Q: The site on this target, a glycerophosphodiester phosphodiesterase family protein from Paenibacillus, mixes greasy side chains with charged ones. How does a 66-residue minibinder cover the first kind without stranding the second away from water?

Target: MKKPLVIGHRGSSGEAPENTLASFALAIEQGCDGVELDIHVTLDGHLVVCHDFRLDRTTDRKGTIARLTLEEIRKADAGSWFSGRFRGERVPLLVEVLDLIPDDRFINVEIKHSYGGGPRPDWWNCSGGGKHWTG

Starting binder: RRRKVRLLVTITVYRPNDSRPRPLQVRIRDMDEDEAMRLVRALIRDFREAGYRFRFTFTFEAEDER

Here is the predicted structure of the unmutated complex.
């Protein structure tokens, strides 16, 4: 068996709408060793999967992701722009991709540069030992 | 002149009732401190709400450029 690592960029973006669960599922079905995806933080602090800072190009809605709540974003159809077959695809949450992709496959997350400023966060000064966060 | 952070956040993620970790790596580049904190808070919140158990390890990377 040949062993090149094949990573589906935004999923199988040539055959399904980029950065959707359908695209990621297709990439895995086609034998990819993993997927690469892009994330943004919503106004209310959730992680969604989308390449652009705005919904406009890949959904039926408009707006800057950082200025929209998760609830607003989840109303968008992220599939019809690509093909009617994909009507009803949603902008995924990162955790939904974790649930979808088999545990022995890679998930590479890239984060787009953005602007900001303000006071130092508390985590910046925390250097405690190996504490665990449990949910 | 600007403060830039290169930060590798390694997240050890476990499904409920499963002690085997899954490989996940999130790489942060050229992000200011406030944005990095928002990202970390979002990760913690979403993973907790989804029922994942997790541990964060932060590794700061040296800047090659100013």

A: Each variant tests that balance against the current lead, initially the starting binder. All structures here are computed, and every verdict on binding is a prediction drawn from a modelled interface.

Q: Binder P23 grazes target D103, R105 and I107, and binder A42 rests on target V41 and L47. Would P to E at position 23, with A to L at position 42, make the binder better?

A: Probably not; it looks unchanged, so the lead stays. E23 finds no lasting partner, while L42 also reaches target G45. The binder shifts, gaining some contacts and losing others, which may cancel out.

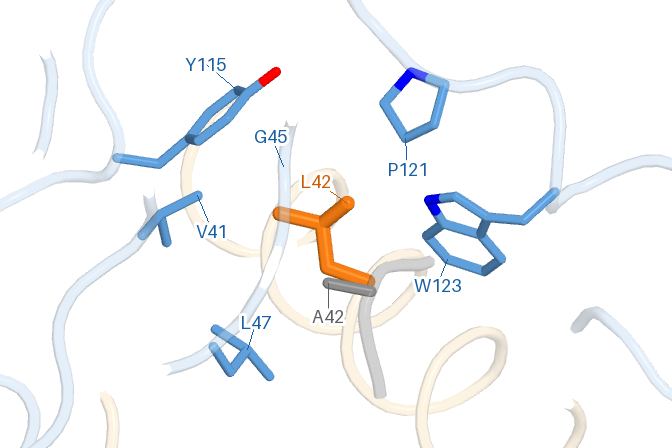
A to L at position 42 near target V41, G45 and L47, with the old side chain gray, the new one orange and target residues blue. Throughout, dashed lines are the polar contacts of just the one model drawn; some don't hold up in repeat predictions, and the text doesn't count them.

Q: Binder E33 lies against target P121. True or false: E to D at position 33, with P to A at position 23 and A to V at position 42, would outperform the current lead.

A: False, the two are predicted to tie. Neither A23 nor D33 holds a contact, and V42 meets the same target residues as alanine. The lead stays, and those contacts of P23 and E33 seem dispensable.

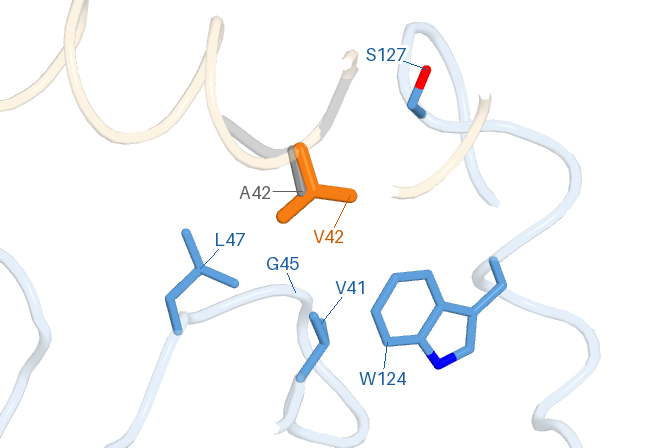
A to V at position 42, with target V41, G45 and L47.

Q: Binder R22 leans on target L98, forms a salt bridge with D103 and hydrogen-bonds to the backbone of I101 and P102. With R to K at position 22, does the binder become less sticky?

A: No, it is predicted to become stickier, and K22 is carried forward. Lysine keeps the salt bridge and the L98 packing, and now bonds to the target backbone at L98 and I101. Its compact charged tip may fit among those carbonyls better, though the whole binder also shifts.

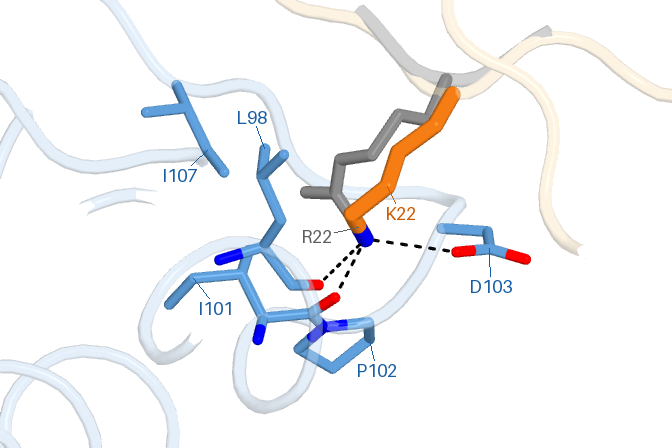
R to K at position 22, with target L98, I101, P102 and D103.

Q: Binder R15 pairs with target D99 and D103, binder L24 sits on target L98 and I107, and binder I28 on target I111. Claim: R to Y at position 15, L to S at position 24 and I to V at position 28 leave binding about equal.

A: False; predicted binding is far worse, with no reliable placement on the target. Losing a charge while shrinking hydrophobic side chains could explain it, but the blame cannot be divided.

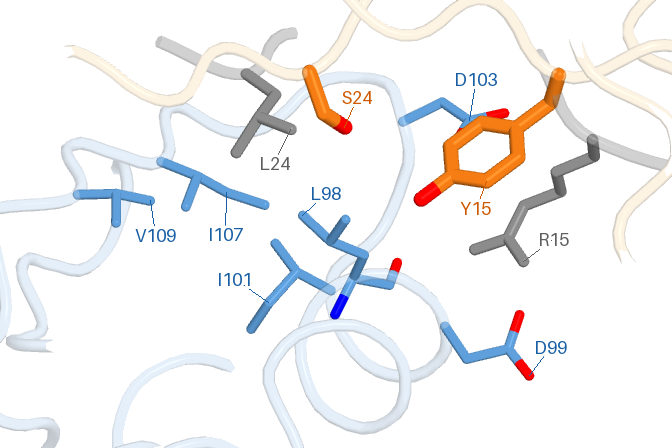
R to Y at position 15 and L to S at position 24, with target L98, D99, D103 and I107.

Q: Binder T10 has no steady partner, A42 rests on target V41 and L47, and binder D46 hydrogen-bonds to target H46 and the L47 backbone. Would T to S at position 10, A to I at position 42 and D to N at position 46 improve things?

A: In the prediction, yes, and all three enter the current lead. S10 stays out of contact and I42 covers V41 and L47. N46 packs against target L47 and bonds to the backbone there and at G45. An amide can donate hydrogen bonds and is cheaper to bury than a carboxylate, which may help, but no mutation is tested alone.

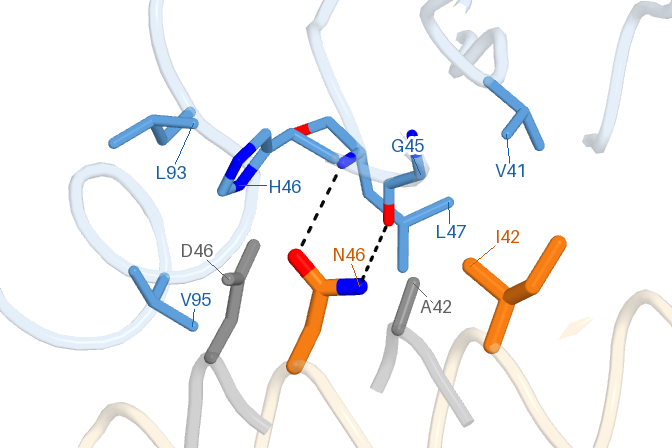
D to N at position 46 and A to I at position 42, with target V41, G45, H46 and L47.

Q: Binder L24 still sits on target L98 and I107. True or false: L to M at position 24 would outperform the current lead.

A: False, it is expected to underperform. Methionine additionally reaches target L94 and V109, while binder Y52 loses a hydrogen bond to the target V95 backbone. Touching more need not mean fitting better, and leucine's branched, less flexible shape may suit this spot.

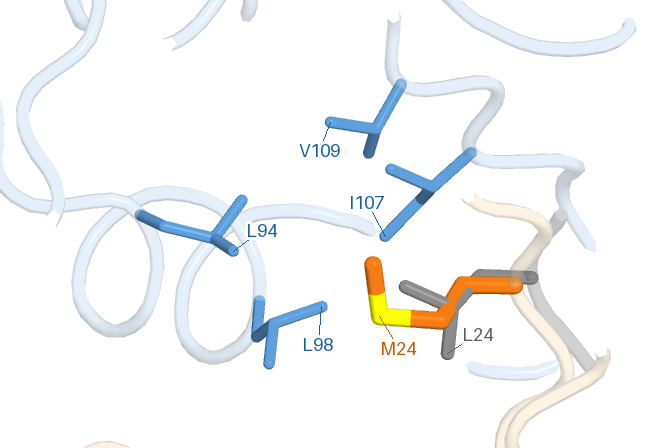
L to M at position 24, with target L94, L98, I107 and V109.

Q: Binder R20 lies against target D103, binder R27 pairs backbone to backbone with target V109 and I111, and binder L43 touches target L47. With R to Y at position 20, R to S at position 27 and L to Q at position 43, is the binder less sticky?

A: Yes, much less by prediction, and no trustworthy pose emerges. Serine could still make the backbone bonds, so the lost charges or a polar glutamine against L47 are plausible causes.

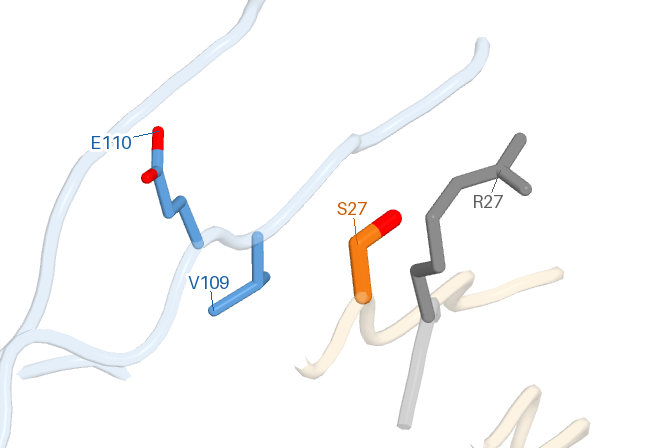
R to S at position 27, with target V109 and E110.

Q: Binder R15 engages target D99 and D103, the backbone of binder Q25 pairs with target I107 and V109, and binder L39 packs against target I111. Claim: R to P at position 15, Q to P at position 25 and L to A at position 39 make little difference.

A: False; the variant is modelled as binding far worse. P15 loses its partners and A39 only grazes target I111 and W124. P25 keeps the V109 bond but loses the one to I107, as expected of a residue with no backbone NH. Any of these could contribute.

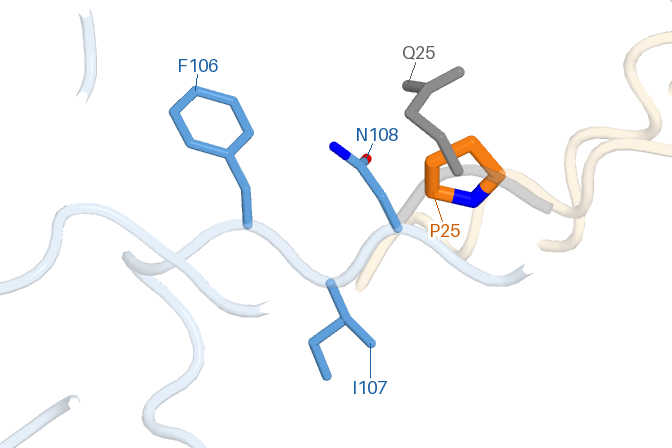
Q to P at position 25, with target F106, I107 and N108.

Q: Binder R38 lies on target W124, R20 on target D103, and L24 on target L98 and I107. Would R to E at position 38, R to K at position 20 and L to M at position 24 make the binder better?

A: Probably not; it looks far worse. K20 loses its contact, E38 merely brushes target W123, and M24 spreads out as before. The predicted drop exceeds that for M24 alone, suggesting that one or both arginines matter.

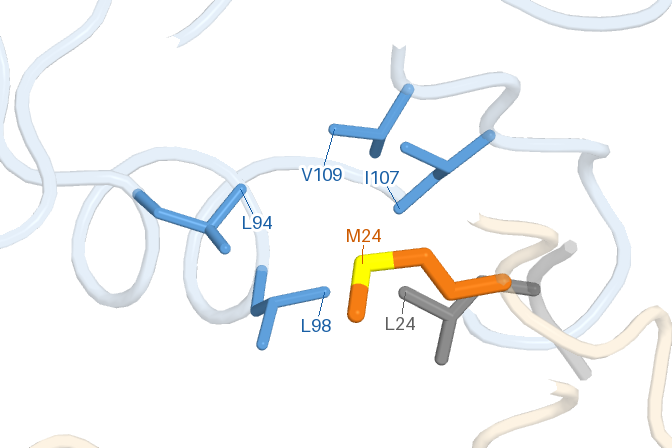
L to M at position 24, with target L94, L98, I107 and V109.

Q: Binder N46 bonds to the target backbone at G45 and L47, and R15 engages target D99 and D103. True or false: N to Y at position 46, with R to I at position 15, would beat the current lead.

A: False, it is predicted to fall far short, with no dependable pose. Isoleucine cannot form a salt bridge, and tyrosine may be too bulky to replace a small amide against the backbone.

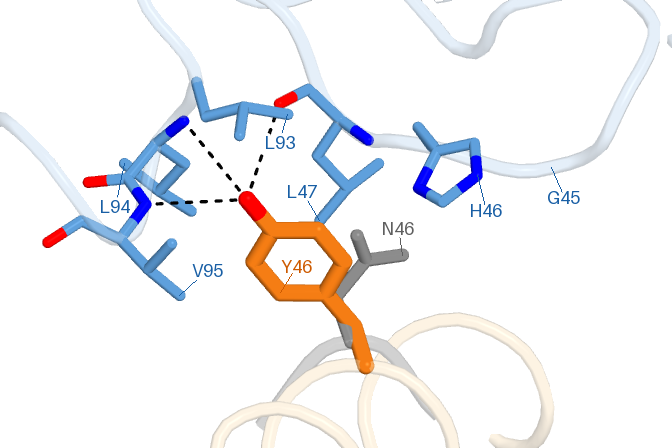
N to Y at position 46, with target G45, H46 and L47.

Q: Binder R20 lies against target D103. With only R to Y at position 20, does the binder become less sticky?

A: Yes, less sticky in the model. Tyrosine still touches D103, so the likely cost is the missing positive charge beside that acid. Lysine lost the contact earlier, so arginine's reach may count too.

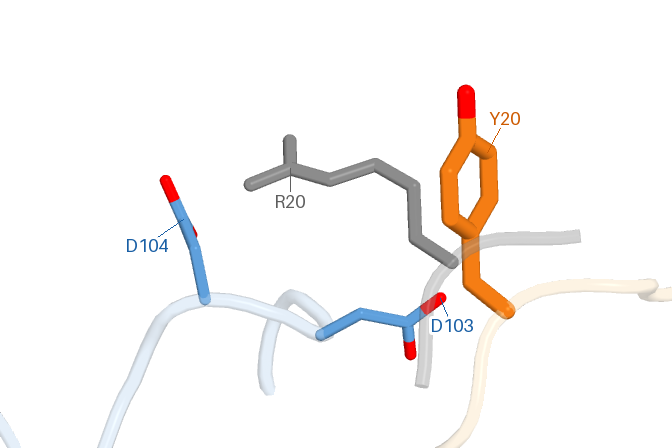
R to Y at position 20, with target D103 and D104.

Q: Binder I28 packs against target I111, and binder R29 forms a salt bridge with target E110. Claim: with I to T at position 28 and R to N at position 29, binding is about equal.

A: False; it is computed to be far worse. T28 still meets I111, but with a partly polar side chain, and N29 offers E110 a neutral hydrogen bond. The partners are the same, yet the chemistry is probably a poorer match.

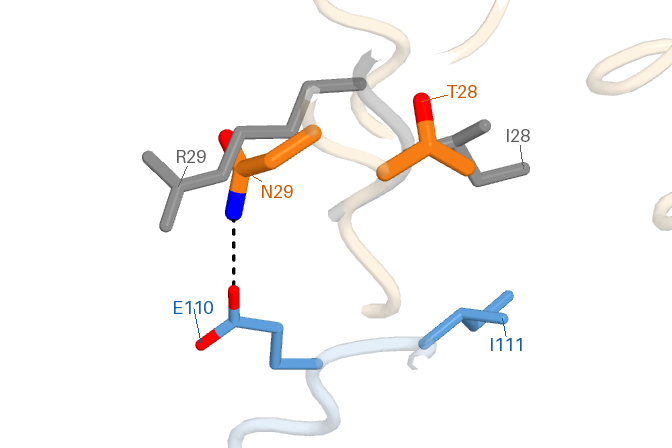
I to T at position 28 and R to N at position 29, with target E110 and I111.

Q: Binder E35 now pairs with target R120 and, like binder R38, touches target W124, while L24 covers target L98 and I107. Would L to A at position 24, E to A at position 35 and R to F at position 38 help?

A: Probably not; predicted binding is worse. A24 retains only target I107, A35 touches target Y115, and F38 moves to target W133. These aromatic contacts apparently fail to repay the lost salt bridge and packing.

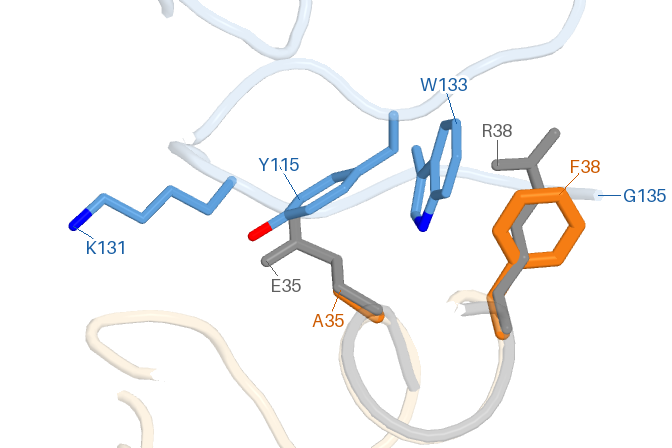
R to F at position 38 and E to A at position 35, with target Y115 and W133.

Q: Binder M31 brushes target I111 and H113, and binder R45 hydrogen-bonds to the target G45 backbone. True or false: M to F at position 31, with R to T at position 45, would outperform the current lead.

A: True, according to the prediction, and both are carried forward. F31 settles against H113, while T45 has no steady partner. A flat ring against histidine could outweigh the lost hydrogen bond, though neither mutation is isolated.

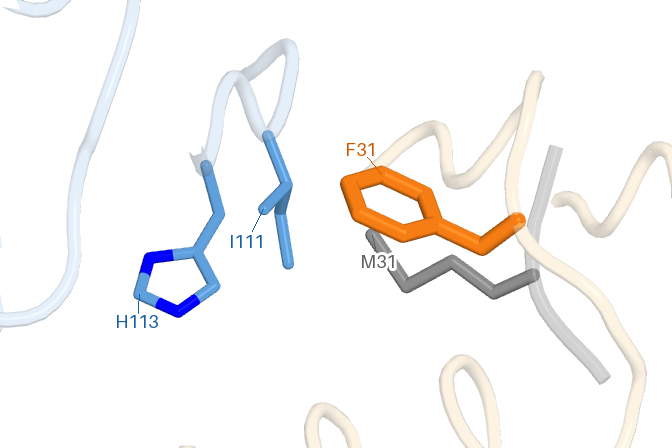
M to F at position 31, with target I111 and H113.

Q: Binder Q25 pairs with target I107 and V109 through its backbone. With Q to L at position 25, is the binder less sticky?

A: No, it is predicted to be equally sticky, so Q25 stays. Leucine preserves the pairing, unlike proline, suggesting that the backbone is what counts here.

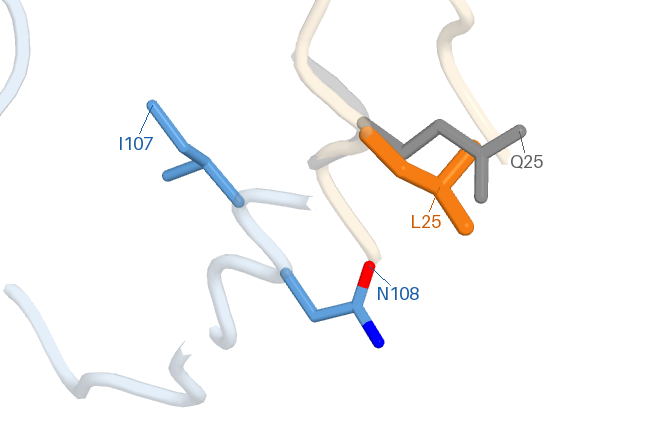
Q to L at position 25, with target I107 and N108.

Q: Binder I28 sits on target I111, binder A50 grazes target V95, and binder Y52 covers V95 while hydrogen-bonding to target D99. Claim: I to V at position 28, A to V at position 50 and Y to K at position 52 leave binding about equal.

A: False; it is predicted to be far worse, with no credible pose. Thinner packing at 28, crowding at 50 or the missing ring at 52 could each be responsible.

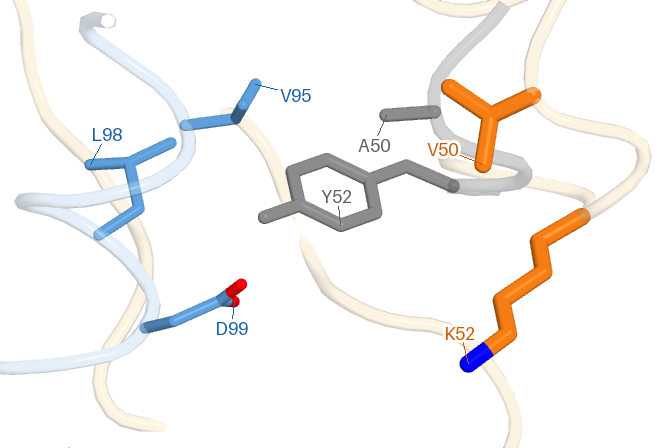
Y to K at position 52 and A to V at position 50, with target V95, L98 and D99.

Q: Which design is best overall?

A: The one carrying S10, K22, F31, I42, T45 and N46. Its interface is confidently modelled, and its predicted binding is far better than the starting binder's.

Final binder: RRRKVRLLVSITVYRPNDSRPKPLQVRIRDFDEDEAMRLVRILITNFREAGYRFRFTFTFEAEDER

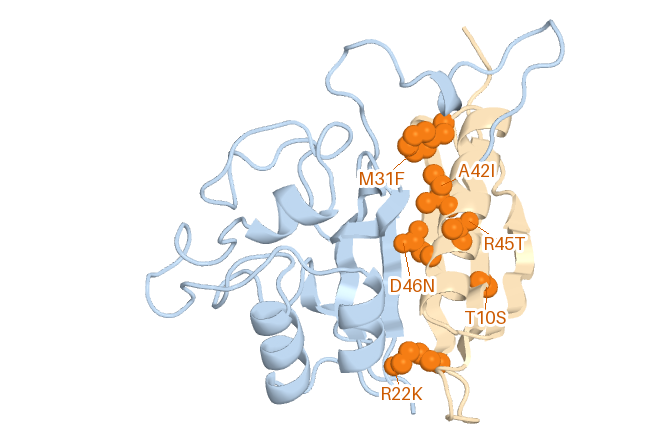
The whole final complex, with the target pale blue, the binder pale orange and side chains that differ from the start as orange spheres.

Q: What does this target want from a binder?

A: The predictions favor a strand that pairs with target I107, V109 and I111 through binder positions 25 and 27. Around it they favor hydrophobic side chains: binder L24, V26 and I28 over target L98, I107, V109 and I111, with L39, I42, L43 and F47 packing from the helix and F31 against target H113.

At the rim, they favor binder R15, R20 and K22 by target D103, binder R29 by target E110, and binder E35 by target R120. Binder N46 suits the target backbone at G45 and L47, R38 lies on target W124, and Y52 spans target V95 and D99.

They disfavor methionine at 24 and tyrosine at 20. On the weaker evidence of combined mutations, they also argue against proline at 25, bulk at 46, smaller or more polar residues in the hydrophobic patch, and removing the arginines that face the target's acids.